The site on the Olee1-like protein of silver birch (Betula pendula) poses a mixed chemical problem. Its nonpolar side chains lie largely on loops, among charged residues and backbone groups, so an antibody Fv has to cover the greasy parts without stranding polar atoms away from water.

Target sequence: ESRFFVEGKVYCDNCRTQFVTKLSTYMKGAKVSLECRNREGGTLIYSSDSETDKSGTYRIPVDGDHEEEICEIALKKSSDPDCSEVSKDPFLKKSARISLTKNNGISTPVRLANPLGFMKKKPLPECAKALRELGMNPDDVIQ

Starting Fv: VH: QITLKESGPTLVKPTQTLTLTCTVSGFSLSDYNFHWIRQPPGKALEWLGVIFEGDRHIYNAAFMSRLTITKDNSKNQVVLTMNNMDPVDTATYYCARDGDDNFGVAYWGQGTLVTVSS VL: DIQMTQSPSSLSASVGDRVTITCKASQDVFFFVAWYQQKPGKAPKLLIYDGPSRATGVPDRFSGSGYGTDFTFTISSLQPEDIATYFCQQYLYYPLTFGQGTKLEIK

Folding the sequences together gives this model.
Amino acid sequence: ESRFFVEGKVYCDNCRTQFVTKLSTYMKGAKVSLECRNREGGTLIYSSDSETDKSGTYRIPVDGDHEEEICEIALKKSSDPDCSEVSKDPFLKKSARISLTKNNGISTPVRLANPLGFMKKKPLPECAKALRELGMNPDDVIQ
Amino acid sequence: QITLKESGPTLVKPTQTLTLTCTVSGFSLSDYNFHWIRQPPGKALEWLGVIFEGDRHIYNAAFMSRLTITKDNSKNQVVLTMNNMDPVDTATYYCARDGDDNFGVAYWGQGTLVTVSS
Amino acid sequence: DIQMTQSPSSLSASVGDRVTITCKASQDVFFFVAWYQQKPGKAPKLLIYDGPSRATGVPDRFSGSGYGTDFTFTISSLQPEDIATYFCQQYLYYPLTFGQGTKLEIK
Repeated sequence: ESRFFVEGKVYCDNCRTQFVTKLSTYMKGAKVSLECRNREGGTLIYSSDSETDKSGTYRIPVDGDHEEEICEIALKKSSDPDCSEVSKDPFLKKSARISLTKNNGISTPVRLANPLGFMKKKPLPECAKALRELGMNPDDVIQ
Repeated sequence: QITLKESGPTLVKPTQTLTLTCTVSGFSLSDYNFHWIRQPPGKALEWLGVIFEGDRHIYNAAFMSRLTITKDNSKNQVVLTMNNMDPVDTATYYCARDGDDNFGVAYWGQGTLVTVSS
Repeated sequence: DIQMTQSPSSLSASVGDRVTITCKASQDVFFFVAWYQQKPGKAPKLLIYDGPSRATGVPDRFSGSGYGTDFTFTISSLQPEDIATYFCQQYLYYPLTFGQGTKLEIK
């Protein structure tokens, strides 16, 4: 009887930072998947796909209580071939974990996920200045 | 279970360098981002910066010329260094960690008051 | 930088009153606003995050709402222990930014 809605945003990571900056752009038509895996062997238990709207937002209806699983949102397909790289480093990204149980004290059915970004292959020329203004070394972007 | 605790001097003279250490337990330091936030007496919270994995960081522009944040994964410590202290830097300093499901600042240390005076 | 403009700066209310505090972001932060309670001498305590979500142990009388730039925090029936300063905060963009706070007193 539990029904949740997972909502989140997908952006183009124009600076290869893996966080949203003023140079990031939200992506319409990007494809994502909710994947819930058991804690022991990592076997996929539940999966649901979705696509972002014009604001870069997806919304995934979810059936059932997934308290005993690790649920994450994963990037599947970019809508922009110039901004389509997904990081392969398992440590760069806290995958967008989502708690999908009514036993976590949250009274609403909507569960909000951290933004996820496809990366441009090469940072925009404007990125170096923008990152310095944030107090970040431009050389620390994802290689 | 999750704890963050700030330690360091409580009194600093003008022009000296402040070093504060945040010791964490109940989770792996490498899995999370850590913030330093301060609060002058009776005033609003001021975000100082965040440190990510691999020495990546973002500093508040107002402080970035004299601020350094580092991690030591082997000691479960996050360290704030702030040069050239001034009486206006008198504040309670907090270390804090992101939440599990969001980037909101969910877990706070108790804070340590640092007074800067002659 | 995103400015979080909080109002009012202070207010007094009676036990049982409905209290409303507002926060306006200088640009769209969608639903990524948190609300904190801070009692004198203590660290801030997270009350509301991710839209209307309550942190563990937070009573039902505390609620949050809003989307985009305009956000509201409500205490539905003020209790004596709710005397504190309340802050909003956006966490979508760096640098993280806080409202100036609302000091709540019981009259």

Every structure and binding effect described here was predicted by computation, not measured. Antibody residues carry HC or LC, for heavy or light chain, and are numbered sequentially along each chain; unprefixed residues belong to the target. Each mutant was built on the running best, initially the starting Fv.

## Mutant 1: HC 58, LC 30

Changing I to V at position 58 of HC and F to S at position 30 of LC did not appreciably alter the predicted association. HC V58, a carbon shorter, still reached the target's F19 and L134. LC S30 kept K9 but lost Y26, a loss that was either cheap or offset elsewhere.

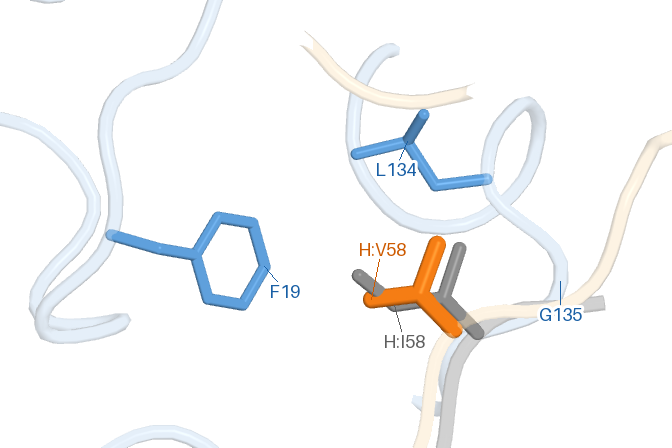
I to V at HC position 58 beside F19, L134 and G135, with the old side chain gray, the new one orange and the target blue. Throughout, dashed lines are the polar contacts of just the one model drawn; only those that persist from model to model count as bonds in the text.

## Mutant 2: HC 58

The mutant with Y replacing I at HC position 58 was predicted to be a far weaker binder. The isoleucine had rested against F19 and L134, whereas tyrosine gave no reliable docked structure. I suspect the ring was too bulky for that space.

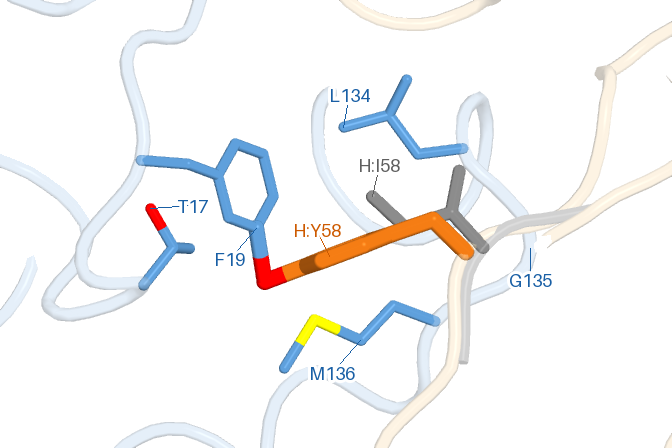
I to Y at HC position 58, near F19, L134 and M136.

## Mutant 3: HC 58, LC 31

Carrying I to H at position 58 of HC and F to W at position 31 of LC, the Fv was expected to bind far worse. The old residues had met F19 and L134, and L112, respectively; the mutant could not be placed with confidence. Another ring at HC 58 was the likelier culprit, though tryptophan may have contributed.

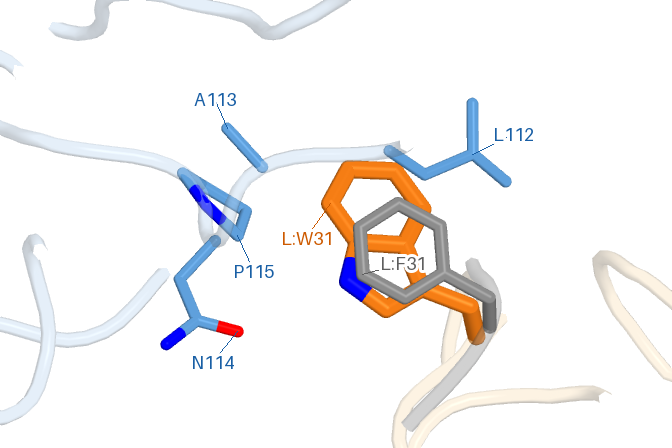
F to W at LC position 31 near L112 through P115, with the old binder laid onto the new pose.

## Mutant 4: HC 55 and 58, LC 54

Modelled engagement held about steady with HC changes D to K at position 55 and I to L at position 58, plus R to Q at LC position 54. HC L58 retained F19 and L134 and added M136, suggesting some latitude in aliphatic shape. The other two positions were peripheral before and after.

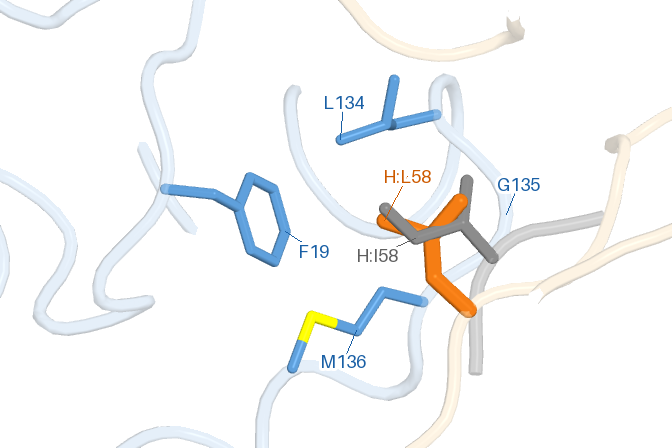
I to L at HC position 58, with F19, L134 and M136.

## Mutant 5: HC 53, 56 and 59

Three HC changes, E to L at position 53, R to W at position 56 and Y to T at position 59, greatly weakened the predicted association. No trustworthy complex emerged. HC R56 had hydrogen-bonded to the T17 backbone while the other two only grazed the target, making its replacement my first suspect.

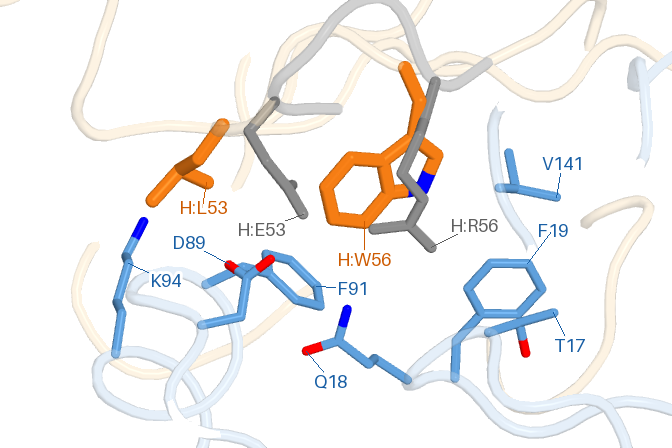
R to W at HC position 56 and E to L at HC position 53, near T17, F19 and F91.

## Mutant 6: HC 53 and 103, LC 92

This mutant combined E to M at HC position 53, F to S at HC position 103 and L to W at LC position 92, and was computed to be neither stronger nor weaker. HC S103 gave up the contact with N114. HC M53 settled against F91, and LC W92 covered V20, Y26 and P115, which leucine had only brushed. Gains and losses may have cancelled.

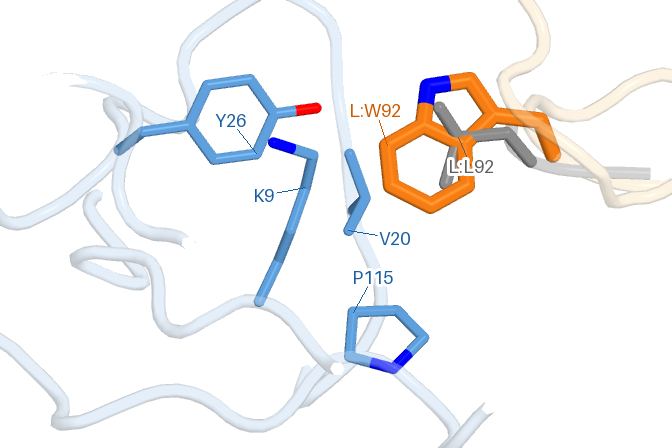
L to W at LC position 92, with V20, Y26 and P115.

## Mutant 7: LC 31 and 94

With LC changes F to M at position 31 and Y to L at position 94, the Fv was predicted to bind worse. LC M31 kept L112 and added V110, and LC L94 still met F19, although LC F30 lost Y26. Flat rings perhaps covered these patches better than flexible chains did.

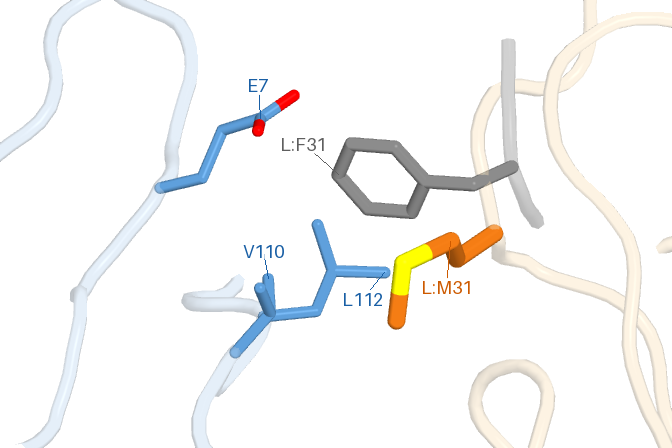
F to M at LC position 31, beside V110 and L112.

## Mutant 8: HC 30 and 53

Predicted engagement intensified with HC changes S to T at position 30 and E to T at position 53, and this became the running best. HC E53 had skimmed F91 and L92; the shorter, neutral threonine hydrogen-bonded to the F91 backbone. HC T30 came just within reach of F91. The new bond was a plausible cause, but neither change was tested alone.

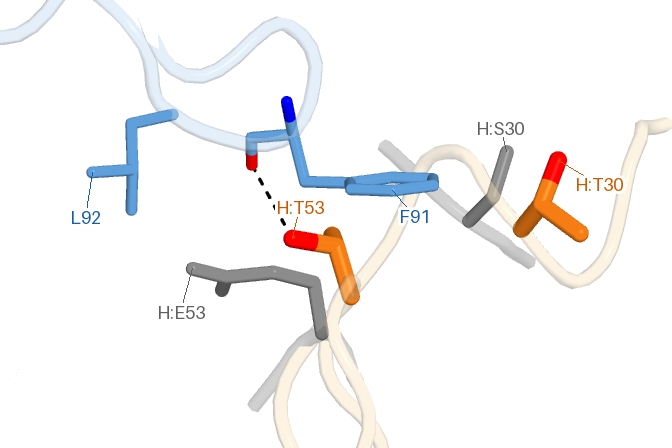
E to T at HC position 53 and S to T at HC position 30, near F91 and L92.

## Mutant 9: HC 56, LC 50 and 52

R to N at HC position 56, with LC changes D to V at position 50 and P to Y at position 52, weakened the computed association. Both LC residues gained packing around L112. HC N56, however, lost arginine's bond to T17 and its packing against D140 and I142, and HC T53 let go of F91. Asparagine was probably too short to stand in.

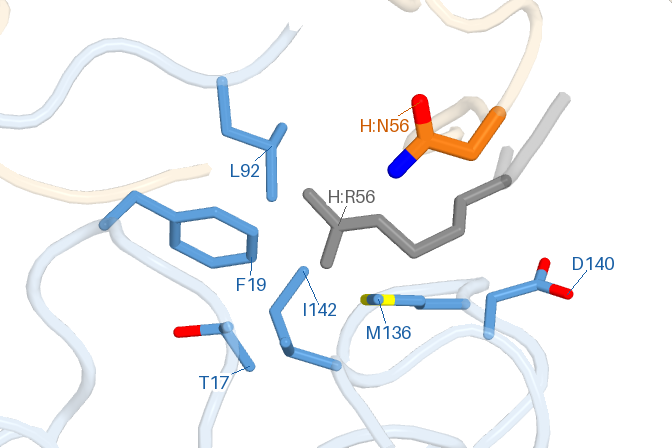
R to N at HC position 56, with T17, D140 and I142.

## Mutant 10: LC 50 and 53

The LC mutant with D to W at position 50 and S to M at position 53 roughly matched the running best in predicted binding. LC W50 lay along L112, A113 and N114, where aspartate had made little contact, and LC M53 extended beyond I106 to V110 and R111. Losses elsewhere, including the LC R54 bond to G105, may have offset this.

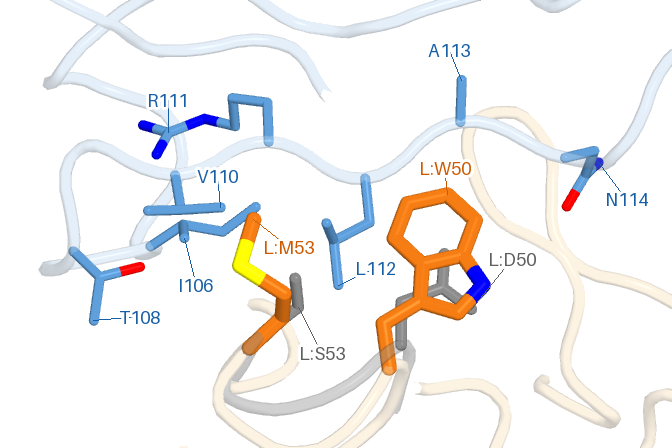
S to M at LC position 53 and D to W at LC position 50 near I106, L112 and N114, with the old binder laid onto the new pose.

## Mutant 11: HC 54, LC 30 and 31

Carrying G to L at HC position 54 and F to Y at LC positions 30 and 31, the Fv was expected to bind slightly worse. Leucine reached D89, F91 and L92, far more than glycine had, and the tyrosines kept K9, Y26 and L112. HC M64 and LC F32 slipped off G135 and N114, but the contacts offered no clear explanation.

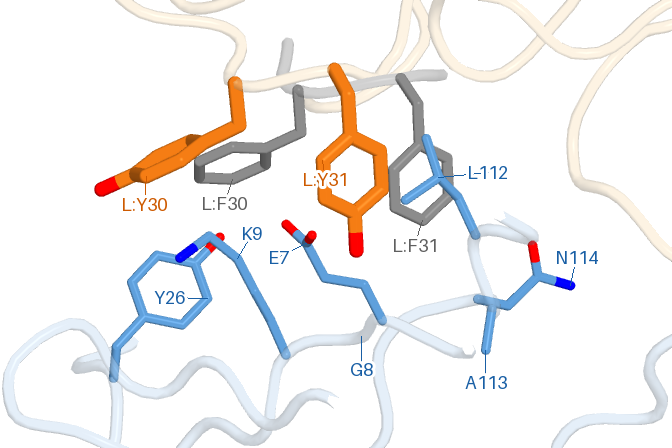
F to Y at LC positions 30 and 31, with K9, Y26 and L112.

## Mutant 12: LC 31 and 32

Modelled engagement probably waned with LC changes F to I at position 31 and F to H at position 32. LC I31 held L112, while LC H32 kept P115 but lost N114. A polar imidazole may have been a poorer partner for proline, though packing against L134 also lapsed elsewhere.

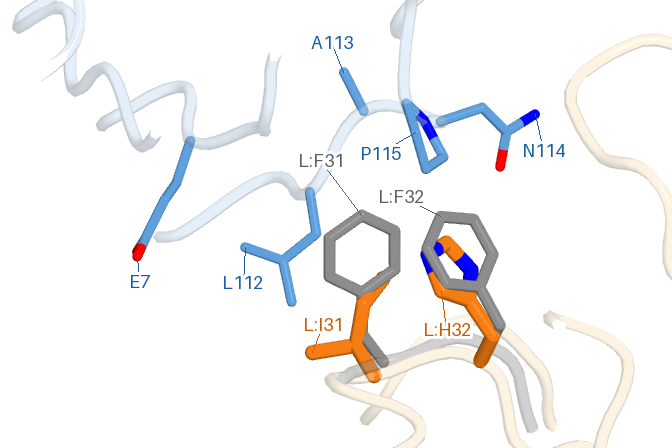
F to I at LC position 31 and F to H at LC position 32, along L112 through P115.

## Mutant 13: LC 32, 51 and 94

Three LC changes, F to S at position 32, G to F at position 51 and Y to L at position 94, sharply weakened the predicted association. LC S32 hydrogen-bonded to N114 but abandoned P115, LC F51 newly met N104 and I106, and LC L94 kept F19 while trading L134 for M136. The Fv shifted and lost its backbone bonds to T17 and F91, which the new contacts apparently could not replace.

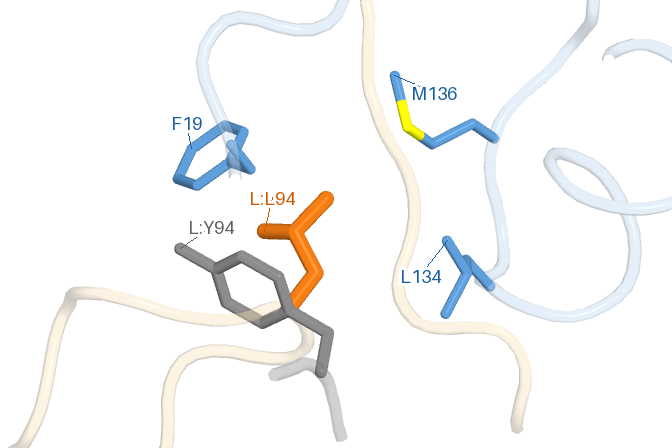
Y to L at LC position 94, with F19, L134 and M136.

## Mutant 14: HC 53, LC 30

The mutant with T to I at HC position 53 and F to E at LC position 30 was the weaker predicted binder. LC E30 turned phenylalanine's neighbours into polar partners, forming a salt bridge with K9 and a hydrogen bond with Y26. HC I53 touched F91 but had no hydroxyl for its backbone. That loss, or the cost of desolvating glutamate, could have been responsible.

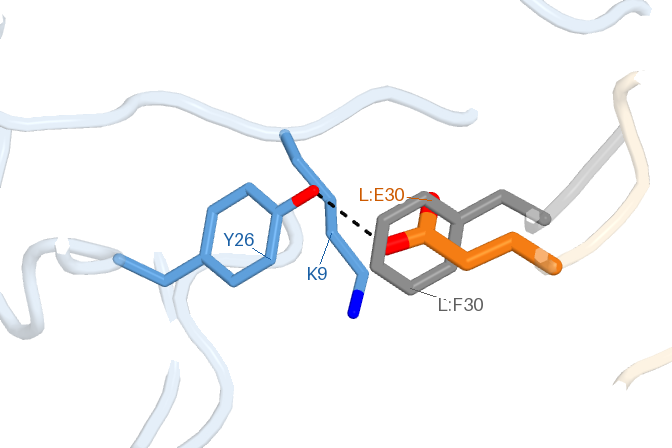
F to E at LC position 30, beside K9 and Y26.

## Mutant 15: LC 93

With Y to F at position 93 of LC, the Fv was predicted to bind slightly better, and the change was carried forward. The ring stayed on V20 and T21. The pose moved, however, bringing HC D98 and HC G99 to K94 and breaking the HC T53 bond, so I could not assign the gain to local chemistry.

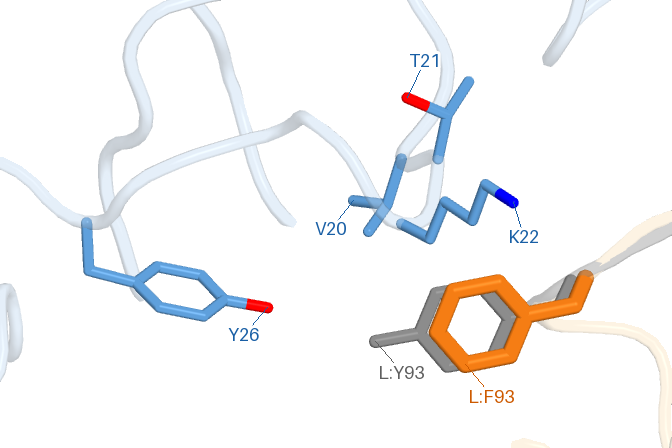
Y to F at LC position 93, with V20, T21 and K22.

## Mutant 16: HC 57 and 103, LC 30

Computed engagement strengthened with H to L at HC position 57, F to Q at HC position 103 and F to I at LC position 30, giving a new running best. HC L57 remained marginal, HC Q103 withdrew from F91, K94 and S95, and LC I30 kept K9 while shedding Y26 and P115. These thinner contacts did not explain the improvement.

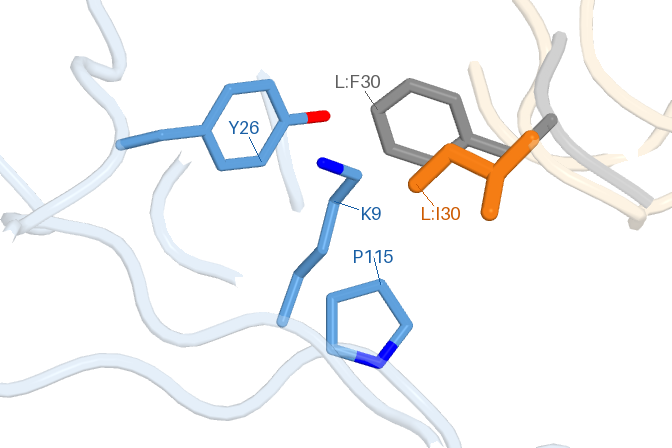
F to I at LC position 30, near K9, Y26 and P115.

## Mutant 17: HC 102, LC 32

N to S at HC position 102 and F to L at LC position 32 strengthened the predicted association, and both were kept. HC 102 merely exchanged a glancing contact with S95 for one with K93. LC L32 stayed on P115 but vacated N114, which gained a hydrogen bond from LC D50. The smaller side chain may have made room for that pairing.

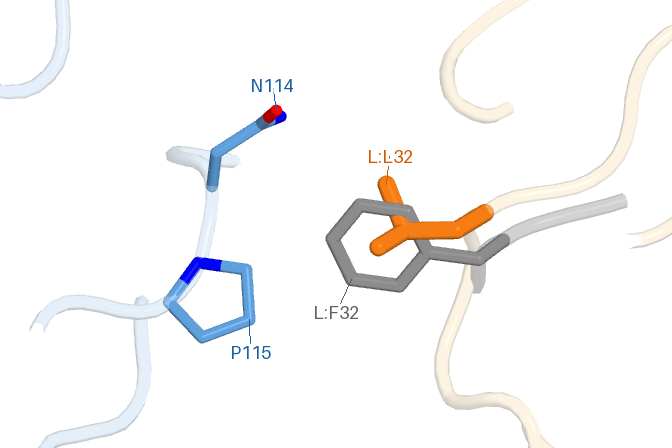
F to L at LC position 32, beside N114 and P115.

## Mutant 18: LC 93

The reversion, F to Y at position 93 of LC, was predicted to bind about equally well and was not adopted. Either ring covered V20 and T21, although HC D101 lost its packing against R97. The hydroxyl seemed to matter little in this background.

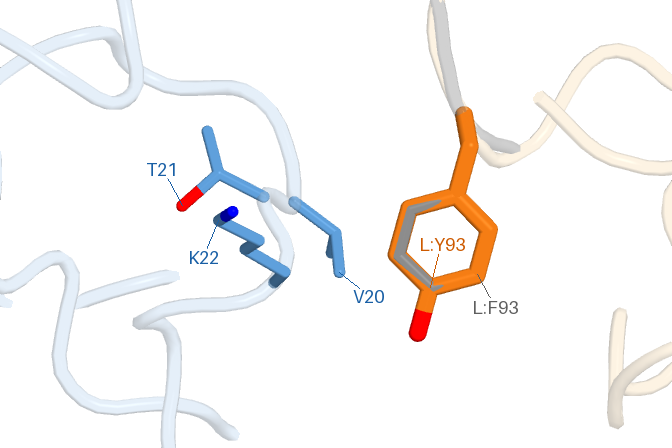
F to Y at LC position 93, with V20, T21 and K22.

## Mutant 19: HC 58, LC 92

Carrying I to V at HC position 58 and L to F at LC position 92, the Fv was expected to bind like the running best, which stood. HC V58 retained F19 and M136 but released L134 and G135, while LC F92 sat on V20 as leucine had. LC Y94 picked up L134, perhaps compensating.

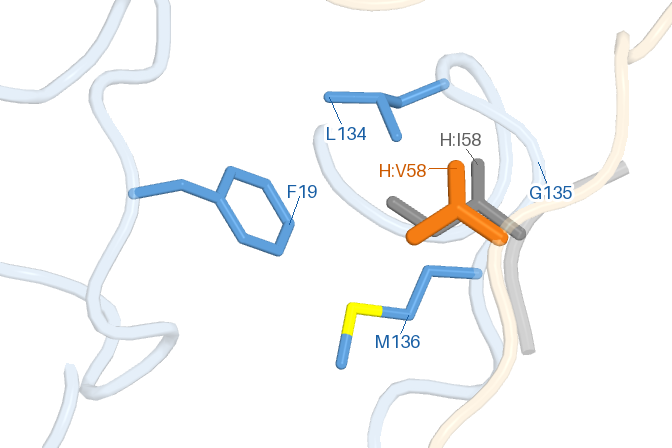
I to V at HC position 58, near F19, L134, G135 and M136.

## What the predictions favored

The best design overall was mutant 17: VH: QITLKESGPTLVKPTQTLTLTCTVSGFSLTDYNFHWIRQPPGKALEWLGVIFTGDRLIYNAAFMSRLTITKDNSKNQVVLTMNNMDPVDTATYYCARDGDDSQGVAYWGQGTLVTVSS VL: DIQMTQSPSSLSASVGDRVTITCKASQDVIFLVAWYQQKPGKAPKLLIYDGPSRATGVPDRFSGSGYGTDFTFTISSLQPEDIATYFCQQYLFYPLTFGQGTKLEIK

It was predicted to bind far better than the start, with a confidently modelled interface. Its new residues were HC T30, HC T53, HC L57, HC S102, HC Q103, LC I30, LC L32 and LC F93.

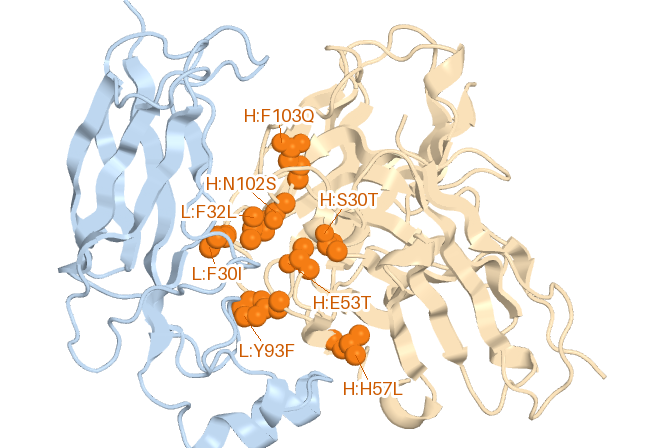
The whole final complex, with the target pale blue, the binder pale orange and side chains differing from the start as orange spheres.

The predictions favored a hydrophobic cluster around the target's F19, formed by HC F52, LC Y94 and an aliphatic residue at HC 58, where I, V and L all served. Beside it they favored hydrogen bonds to loop backbone: a long arginine at HC 56 for T17 and a small threonine at HC 53 for F91. In the final model, HC D101 also paired with K93 and R97, though it was never varied.

On the light chain, the preferred pattern was phenylalanine at LC 31 against L112, a moderate nonpolar side chain at LC 32 on P115, and either F or Y at LC 93 over V20 and T21.

The clearest thing to avoid was a ring at HC 58. Replacing HC R56, putting leucine at LC 94 or making LC 32 polar also accompanied poorer predictions, though always alongside other changes. Extra bulk at LC 50 or LC 92 brought no evident benefit, so added contact alone was a poor guide to predicted binding.